The target is the LexA repressor DNA-binding domain-containing protein.

Target sequence: MAAPPRFTEKQGQCLAFIWAYSQINERAPAERDLQRYSGVTPPSVHQMVLTLERVGLIRRKPGVARSIELLVNHNCLPTLQPNQPVKSSVQRY

Starting antibody Fv, with each chain numbered sequentially: VH: QVQLVQSGAEVKKPGASVKVSCKASGYTYTNNLMHWVRQAPGQGLEWMGYINLYADYTKYNEKFRGKATMTSDTSASTAYMELSSLRSDDTAVYYCARLWGPGAGFTYWGQGTTVTVSS VL: DIVMTQSPSTLSASVGDRVTITCKASQDIYNNLAWYQQKPGKAPKLLISDATKLQSGVPSRFSGSGSGTEFTLTISSLQPDDFATYFCQQLNGSSYTFGQGTKLEIK

Backbone model:
């Protein structure tokens, strides 16, 4: 029996990006790296980060760049989809 | 089915401490955080903070930093909250609560633990 | 902290009435808002998540609306079981504050 989803599809892609970025660059992404990946506005990126923290999927130090740490096993993350720019908006994650 | 069962009511004197427990049981894959919420008699709800049950990480509402200490026993799926240097205005019902999935809202609540501080 | 202000503080109504409760946030919280019902001696019960998403097992007479800074809980036809205290909660940012509550009483 499957549990309710731990995260939305958009949240899962964000987590997968955070993990992949960290592996390649040996440091956490900044919010602007997430913005570049997702193609959404800076407020939308920040809202996503706050939501991931709220649901217990990451921790971070407020006001400290590149402090995001994943709190889920990367084996639970979806395959990272190629990023395609979408029209920028304040979207609910 | 997720259930949160809290320890029983406590009566304490000023200056003492108290440790409230909250045991999670049932199916709990979707969220690792246990939140604590207080409700003083005749008053509203106040969010106190949370602990991650499976990663040694806590976050406190600054109002309660130094008053509350949150810990956990991961093997028992149990969260604890200790209140130190109790005062009469610490008299309240203390709830544990959890999110379910990615949405905004606490789906699961413990039954509450009444802590009474009186001289 | 984000301040949540509910209105009214107390609401008197009769069975069958349509009632609305309003919650205002001191800053944009998007749709990160929950509504709860609490009866005396009981824990709060989640009615609405994400401002508008009705929870499983909650009667369809309950609905939530709004986004940004203004939110409304509506009960379309009040039933005897609905007399309780209602709270909103914002779950935006780093602290998750509640409104002060609205007590819904029998007229």

All structures and outcomes here are computed predictions, with no measured binding behind them.

## Variant 1

Heavy-chain Leu33 rests against target Gly56, and light-chain Asn92 hydrogen-bonds to target Gln47. Is there any predicted binding benefit from heavy-chain L33W + light-chain N92S?

None. The pair is a predicted liability, so the starting design stays. No reliable binding arrangement emerges. Tryptophan may be too bulky so close to the target's backbone, but either substitution could be responsible.

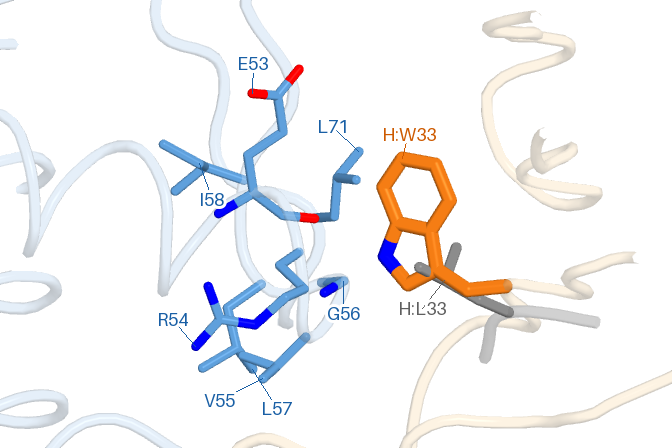
Heavy-chain L33W near target Arg54, Val55 and Gly56, with the old side chain gray, the new one orange and target residues blue. Only one of the repeated predictions is pictured each time, with dashes for its possible hydrogen bonds; the text follows the consensus of the predictions, so the two can differ.

## Variant 2

Heavy-chain L33N + light-chain N92A changes the same neighbors of target Gly56 and Gln47. Is this version predicted to bind better than the starting design?

Yes, it is the better binder in the prediction, and both substitutions are kept. The antibody shifts on the target. Heavy-chain Asn33 hydrogen-bonds to the backbone of target Arg54, while light-chain Ala92 only grazes target Leu50 and Arg60. Heavy-chain Asn32 gains hydrogen bonds to the backbone of target Val55 and Gly56, and some packing against target Pro4, Thr8 and Gln47 is lost. A closer fit along the target's backbone may explain the gain, though neither substitution can be credited alone.

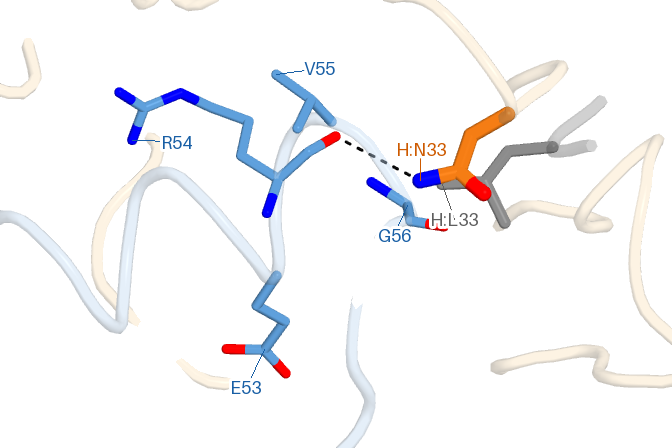
Heavy-chain L33N with target Glu53 through Gly56.

## Variant 3

Light-chain Asn31 brushes target Gln47, and light-chain Asn32 hydrogen-bonds to target Gln47 and Arg54. Is light-chain N31D + N32D predicted to improve on the best design so far?

No, it is a large predicted step backward, and the antibody cannot be placed with confidence. Aspartate might seem a natural partner for arginine, but its side chain cannot donate a hydrogen bond as asparagine's does. Adjacent negative charges may also be costly to bury.

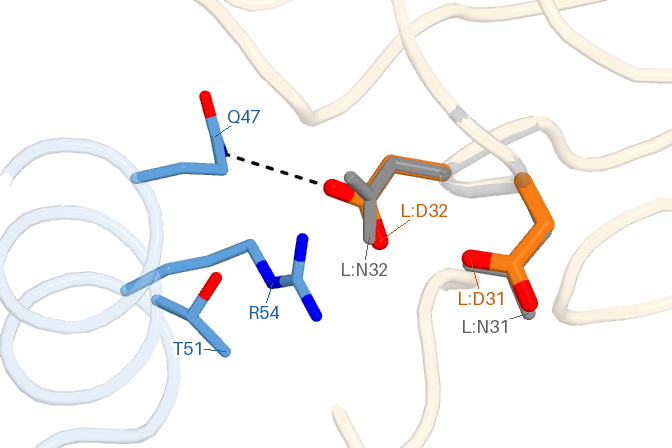
Light-chain N31D + N32D with target Gln47, Thr51 and Arg54, the previous binder overlaid on the variant's pose.

## Variant 4

Is any binding benefit expected from light-chain N32W alone, which replaces the asparagine bonded to target Gln47 and Arg54?

None. It is a severe predicted liability, leaving no dependable pose. This single substitution shows that the position is sensitive, probably because a large indole ring cannot reproduce the fit and hydrogen bonds of a small amide.

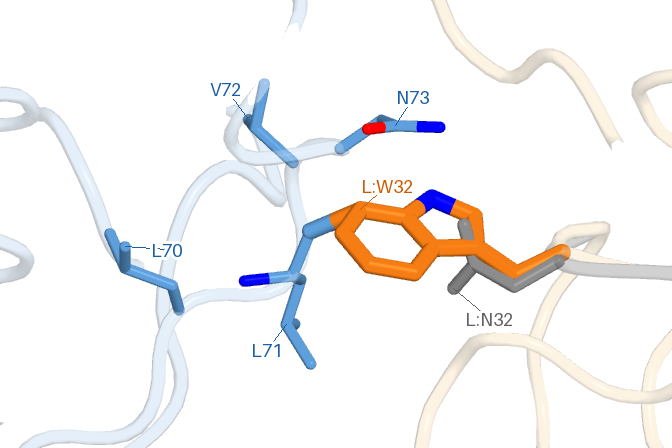
Light-chain N32W with target Leu70 through Asn73, the previous binder overlaid on the variant's pose.

## Variant 5

Heavy-chain Tyr29 lies against target Thr8, and light-chain Asn32 still links target Gln47 and Arg54. Does heavy-chain Y29H + light-chain N32D make a better predicted binder than the best design so far?

No, it is predicted to be far poorer, with no trustworthy model of the complex. The histidine may contribute, but each variant that replaces light-chain Asn32 has fared badly, which suggests that its amide matters.

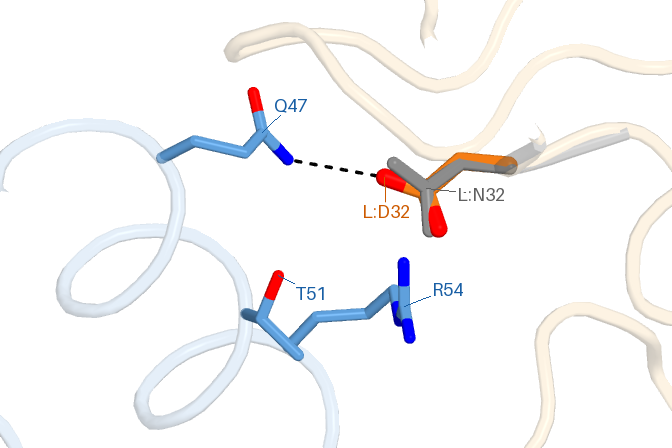
Light-chain N32D with target Gln47, Thr51 and Arg54, the previous binder overlaid on the variant's pose.

## Variant 6

Heavy-chain Asn32 hydrogen-bonds to the backbone of target Val55 and Gly56, while light-chain Ala92 skims target Leu50 and Arg60. Is heavy-chain N32G + light-chain A92D a predicted improvement?

No, it is a large computed step backward, and no clear binding mode remains. Glycine may loosen the heavy-chain loop, or the new charge may be poorly accommodated.

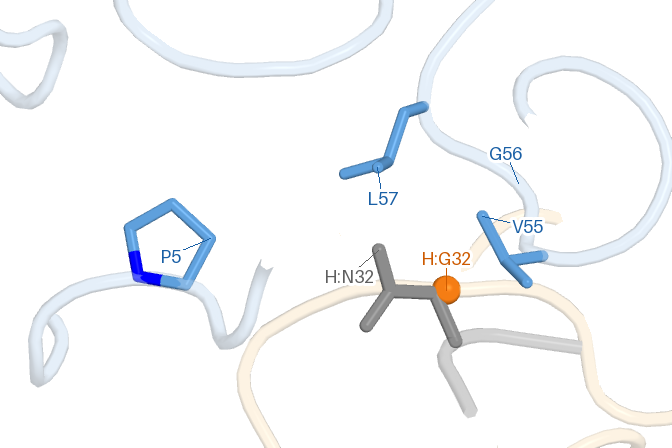
Heavy-chain N32G with target Pro5, Val55, Gly56 and Leu57.

## Variant 7

Heavy-chain Tyr54 has no consistent target contact at this stage, and heavy-chain Ala104 only just reaches target Arg54. Is there any predicted benefit from heavy-chain Y54Q + A104V?

No benefit and no harm are predicted, and the pair is not kept. Neither new side chain engages the target more than the old one. Heavy-chain Asn33 gains a hydrogen bond to the backbone of target Glu53, and light-chain Asn31 gains one to target Gln47, but the backbone of heavy-chain Pro102 loses its bond to target Arg54. These changes may cancel out.

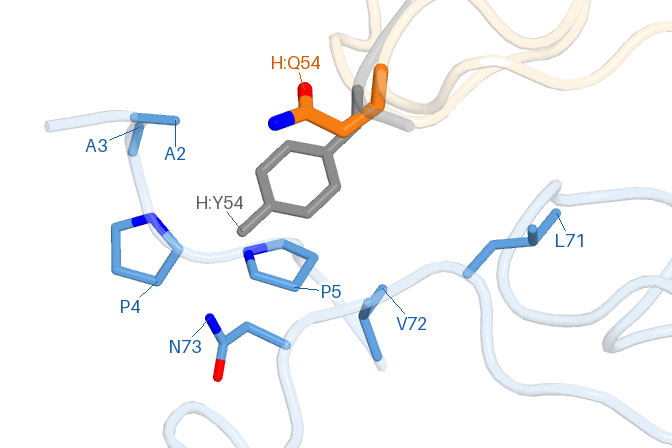
Heavy-chain Y54Q with target Pro4, Pro5, Leu71 and Val72.

## Variant 8

Light-chain Tyr30 presses against target His46 and Leu50, while heavy-chain Tyr54 lacks a steady partner. Is the heavy-chain Y54L + light-chain Y30N version expected to bind better than the best design so far?

No, it is expected to bind far more poorly, and its placement is uncertain. A plausible cause is the loss of the light-chain aromatic ring, since asparagine offers the target helix much less surface, although the heavy-chain substitution cannot be excluded.

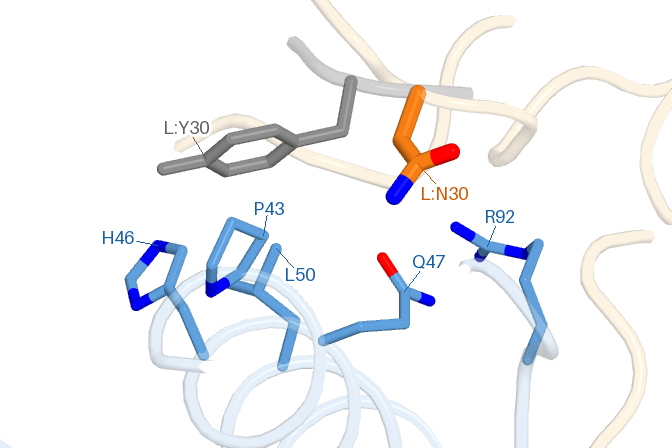
Light-chain Y30N with target Pro43, His46, Gln47 and Leu50.

## Variant 9

Heavy-chain Gly103 makes only glancing contact with target Arg54. Is heavy-chain G103E predicted to be an improvement?

Yes, it is a predicted improvement and is carried forward. The glutamate also does little more than brush target Arg54, so the contacts do not explain the gain. Negative charge near an arginine, or a less flexible loop, might help.

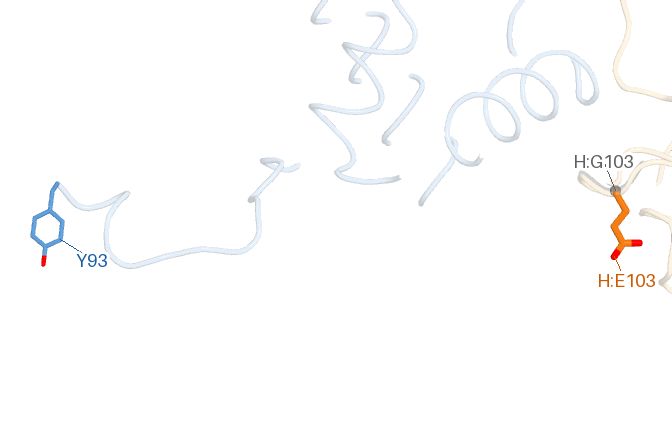
Heavy-chain G103E with target Tyr93.

## Variant 10

Heavy-chain Ala55 sits against target Leu71. Is any binding benefit predicted from heavy-chain A55V?

None. It is a computed liability. Valine still meets target Leu71, but heavy-chain Tyr54 loses the contact it has by now made with target Pro5, and light-chain Tyr30 leaves target Leu50. The branched side chain may nudge the antibody out of position at a spot where a methyl group is enough.

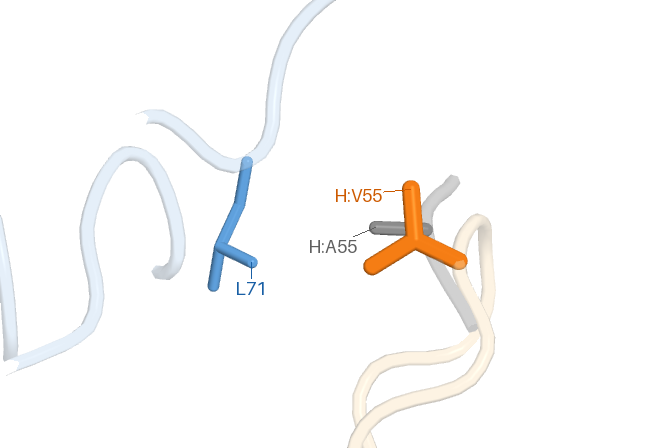
Heavy-chain A55V with target Leu71.

## Variant 11

Heavy-chain Asn32 holds the backbone of target Val55 and Gly56, and heavy-chain Ala104 grazes target Arg54. Does heavy-chain N32G + A104V give a better predicted binder than the best design so far?

No, the prediction is a poorer binder. Glycine keeps only faint contact with target Val55 and Gly56, and heavy-chain Pro102 loses its backbone bond to target Arg54. Other contacts rearrange, with heavy-chain Tyr54 leaving target Pro5 and heavy-chain Asn52 reaching target Leu71. Since A104V was part of a neutral pair earlier, the flexible glycine is the likelier cause.

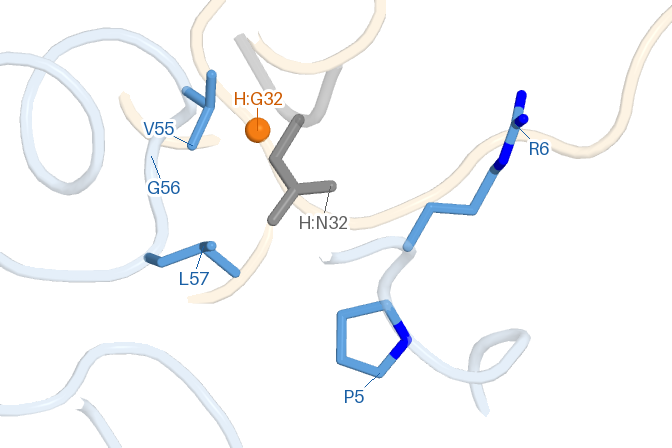
Heavy-chain N32G with target Pro5, Arg6, Val55 and Gly56.

## Variant 12

Heavy-chain N32P + A104V replaces the same asparagine at target Val55 and Gly56 and the same alanine near target Arg54. Is it a predicted improvement?

No, it is computed to be roughly equal and is not adopted. Proline lacks the asparagine's hydrogen bonds but nestles against target Gly56. Heavy-chain Asn31 gains a bond to the backbone of target Arg54, while heavy-chain Pro102 again loses its bond to that residue. Only proline separates this variant from the previous one, suggesting that packing or rigidity at heavy-chain position 32 is useful.

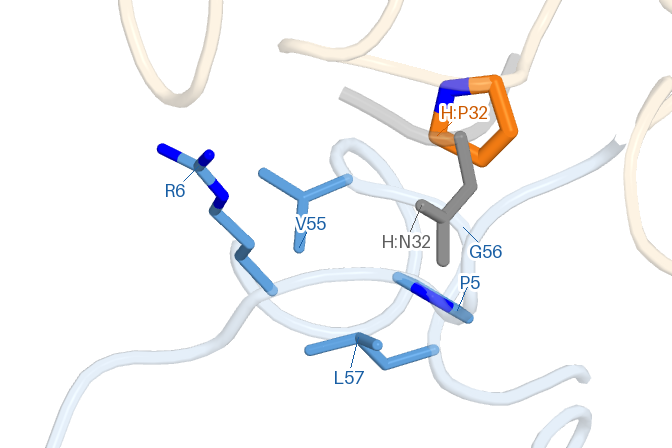
Heavy-chain N32P with target Pro5, Val55 and Gly56.

## Variant 13

Is there any predicted benefit from heavy-chain N32L alone, which puts a hydrophobic residue in place of the asparagine bonded to target Val55 and Gly56?

Neither benefit nor harm is predicted, so the best design so far stands. Leucine preserves the backbone-to-backbone bond with target Val55 and lies against target Pro5 and Gly56, while heavy-chain Asn31 gains a bond to the backbone of target Arg54. These contacts seem to offset the lost hydrogen bond to target Gly56.

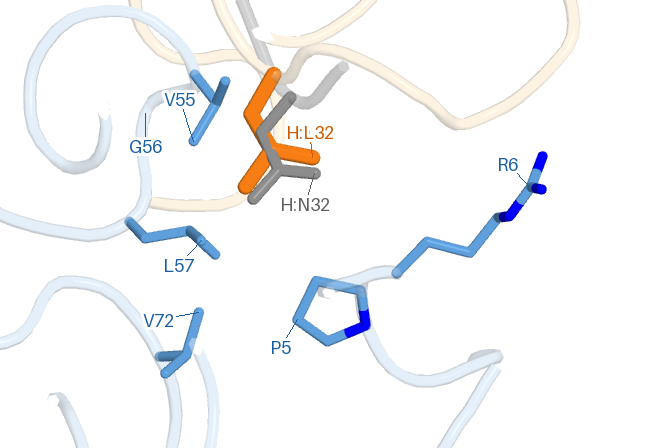
Heavy-chain N32L with target Pro5, Val55, Gly56 and Val72.

## Variant 14

Heavy-chain Pro102 hydrogen-bonds through its backbone to target Arg54, and heavy-chain Asn32 still engages target Val55 and Gly56. Is the heavy-chain N32L + P102D version predicted to bind better than the best design so far?

Yes, it is the better predicted binder, and both substitutions are kept. Leucine makes the same contacts as in the previous variant. Aspartate retains the backbone bond to target Arg54, adds a hydrogen bond to target Gln11 and fits against target Thr51. Because N32L alone is neutral, the gain probably comes from the aspartate, whose side chain can accept a hydrogen bond where proline's cannot.

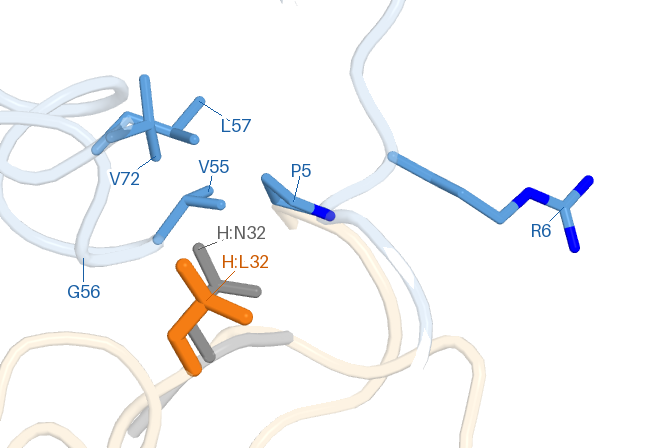
Heavy-chain N32L with target Pro5, Arg6, Val55 and Gly56.

## Variant 15

Heavy-chain Leu32 contacts target Pro5, Val55 and Gly56, and heavy-chain Tyr57 lies across target Arg59 and Leu71. Is heavy-chain L32N + Y57N predicted to be an improvement?

No, it is a predicted step backward. Heavy-chain Asn32 now only brushes target Val55, without regaining its earlier hydrogen bonds, while heavy-chain Asn57 keeps the tyrosine's partners. Either the looser contact with the target's backbone or the loss of aromatic surface could be responsible.

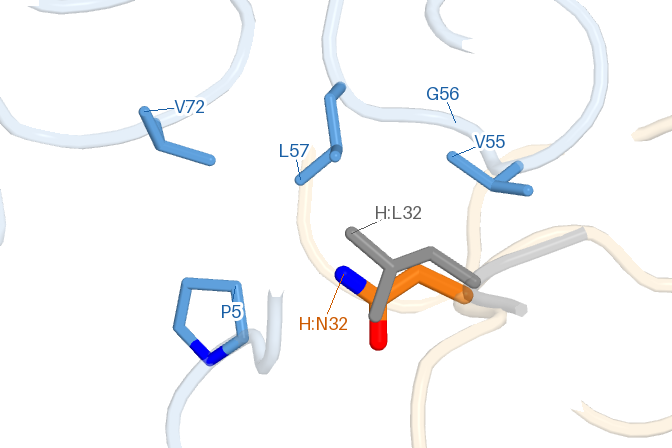
Heavy-chain L32N with target Pro5, Val55 and Gly56.

## Variant 16

Heavy-chain Ala55 touches target Leu71, and light-chain Tyr96 leans on target Arg54. Is any binding benefit expected from heavy-chain A55G + light-chain Y96R?

None. The pair is a severe predicted liability. Glycine hardly reaches target Leu71, and the new arginine sits against target Arg54. Light-chain Ser94 gains a hydrogen bond to target Glu53, but heavy-chain Lys59 loses its salt bridge there. Repulsion between the arginines is a likely cause, perhaps compounded by the lost salt bridge and methyl group.

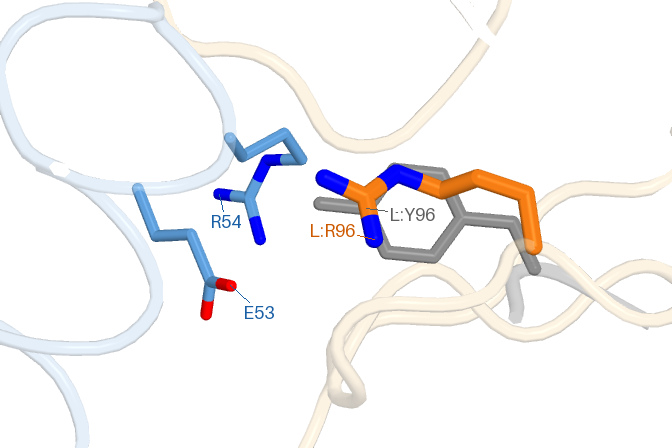
Light-chain Y96R with target Glu53 and Arg54.

## Variant 17

Heavy-chain Asn33 hydrogen-bonds to the backbone of target Arg54. Does heavy-chain N33L, restoring the starting residue, make a better predicted binder than the best design so far?

No, they are on par in the prediction, and asparagine stays. Leucine trades the hydrogen bond for packing against target Arg54 and Gly56, apparently an even exchange. This cautions against attributing the gain in variant 2 to that bond alone.

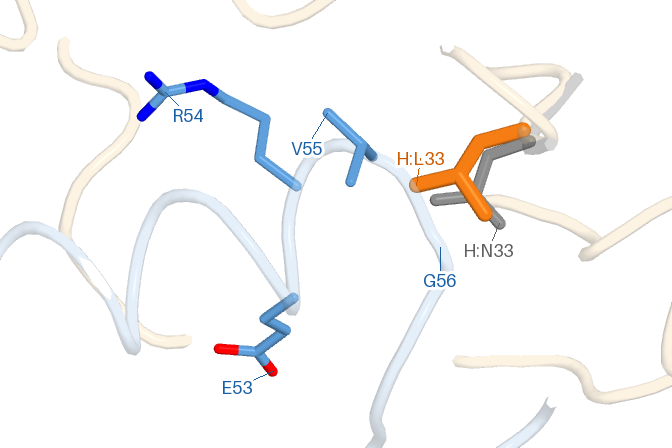
Heavy-chain N33L with target Glu53 through Gly56.

## Variant 18

Heavy-chain Ala104 grazes target Arg54, and light-chain Tyr96 rests against it. Is heavy-chain A104D + light-chain Y96D predicted to be an improvement?

No, it is a large predicted step backward, with no credible pose. Acidic residues do not automatically suit an arginine. The tyrosine ring may supply packing that aspartate cannot, and more charge beside heavy-chain Asp102 and Glu103 may cause repulsion.

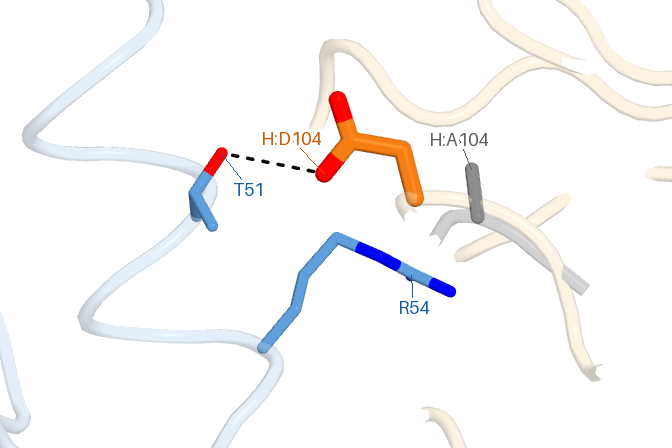
Heavy-chain A104D with target Thr51 and Arg54.

## What this target wants

The best design overall is variant 14, carrying heavy-chain N32L + L33N + P102D + G103E and light-chain N92A. It is predicted to bind far better than the starting design, with moderate confidence in its modelled interface.

Final sequence: VH: QVQLVQSGAEVKKPGASVKVSCKASGYTYTNLNMHWVRQAPGQGLEWMGYINLYADYTKYNEKFRGKATMTSDTSASTAYMELSSLRSDDTAVYYCARLWGDEAGFTYWGQGTTVTVSS VL: DIVMTQSPSTLSASVGDRVTITCKASQDIYNNLAWYQQKPGKAPKLLISDATKLQSGVPSRFSGSGSGTEFTLTISSLQPDDFATYFCQQLAGSSYTFGQGTKLEIK

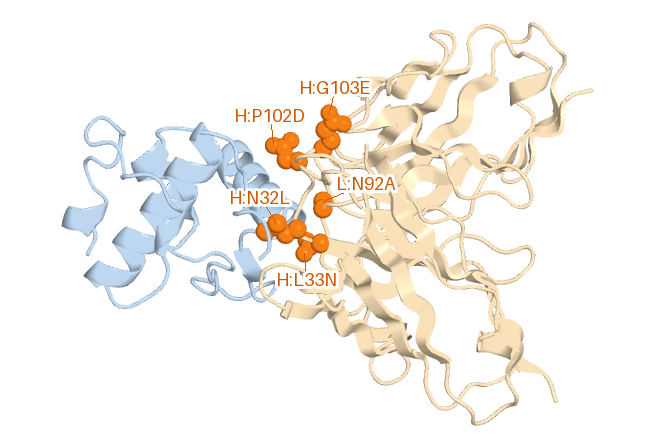
The whole final complex, with the target pale blue, the binder pale orange and side chains that differ from the start as orange spheres.

The predictions favor surrounding target Arg54 with both packing and hydrogen bonds. Heavy-chain Leu99 and light-chain Leu91 and Tyr96 supply the packing, while the backbones of light-chain Leu91 and heavy-chain Asp102 provide hydrogen bonds. A neutral amide is favored at light-chain position 32, linking target Arg54 and Gln47. Acidic residues suit heavy-chain position 102, which reaches target Gln11, and position 103, for reasons that remain unclear.

Along target Val55 and Gly56, the predictions favor a heavy-chain residue 32 that packs or hydrogen-bonds, with leucine in the final design, and accept asparagine or leucine at heavy-chain position 33. Farther out, they support keeping small heavy-chain Ala55 against target Leu71, aromatic heavy-chain Tyr57 across target Arg59 and Leu71, aromatic light-chain Tyr30 on target His46 and Leu50, and positive heavy-chain Lys59 beside target Glu53.

They disfavor extra bulk at light-chain position 32 and heavy-chain position 55. On the less direct evidence of paired substitutions, they also argue against glycine at heavy-chain position 32, tryptophan at heavy-chain position 33, aspartate at light-chain position 32, and a charge of either sign in place of light-chain Tyr96.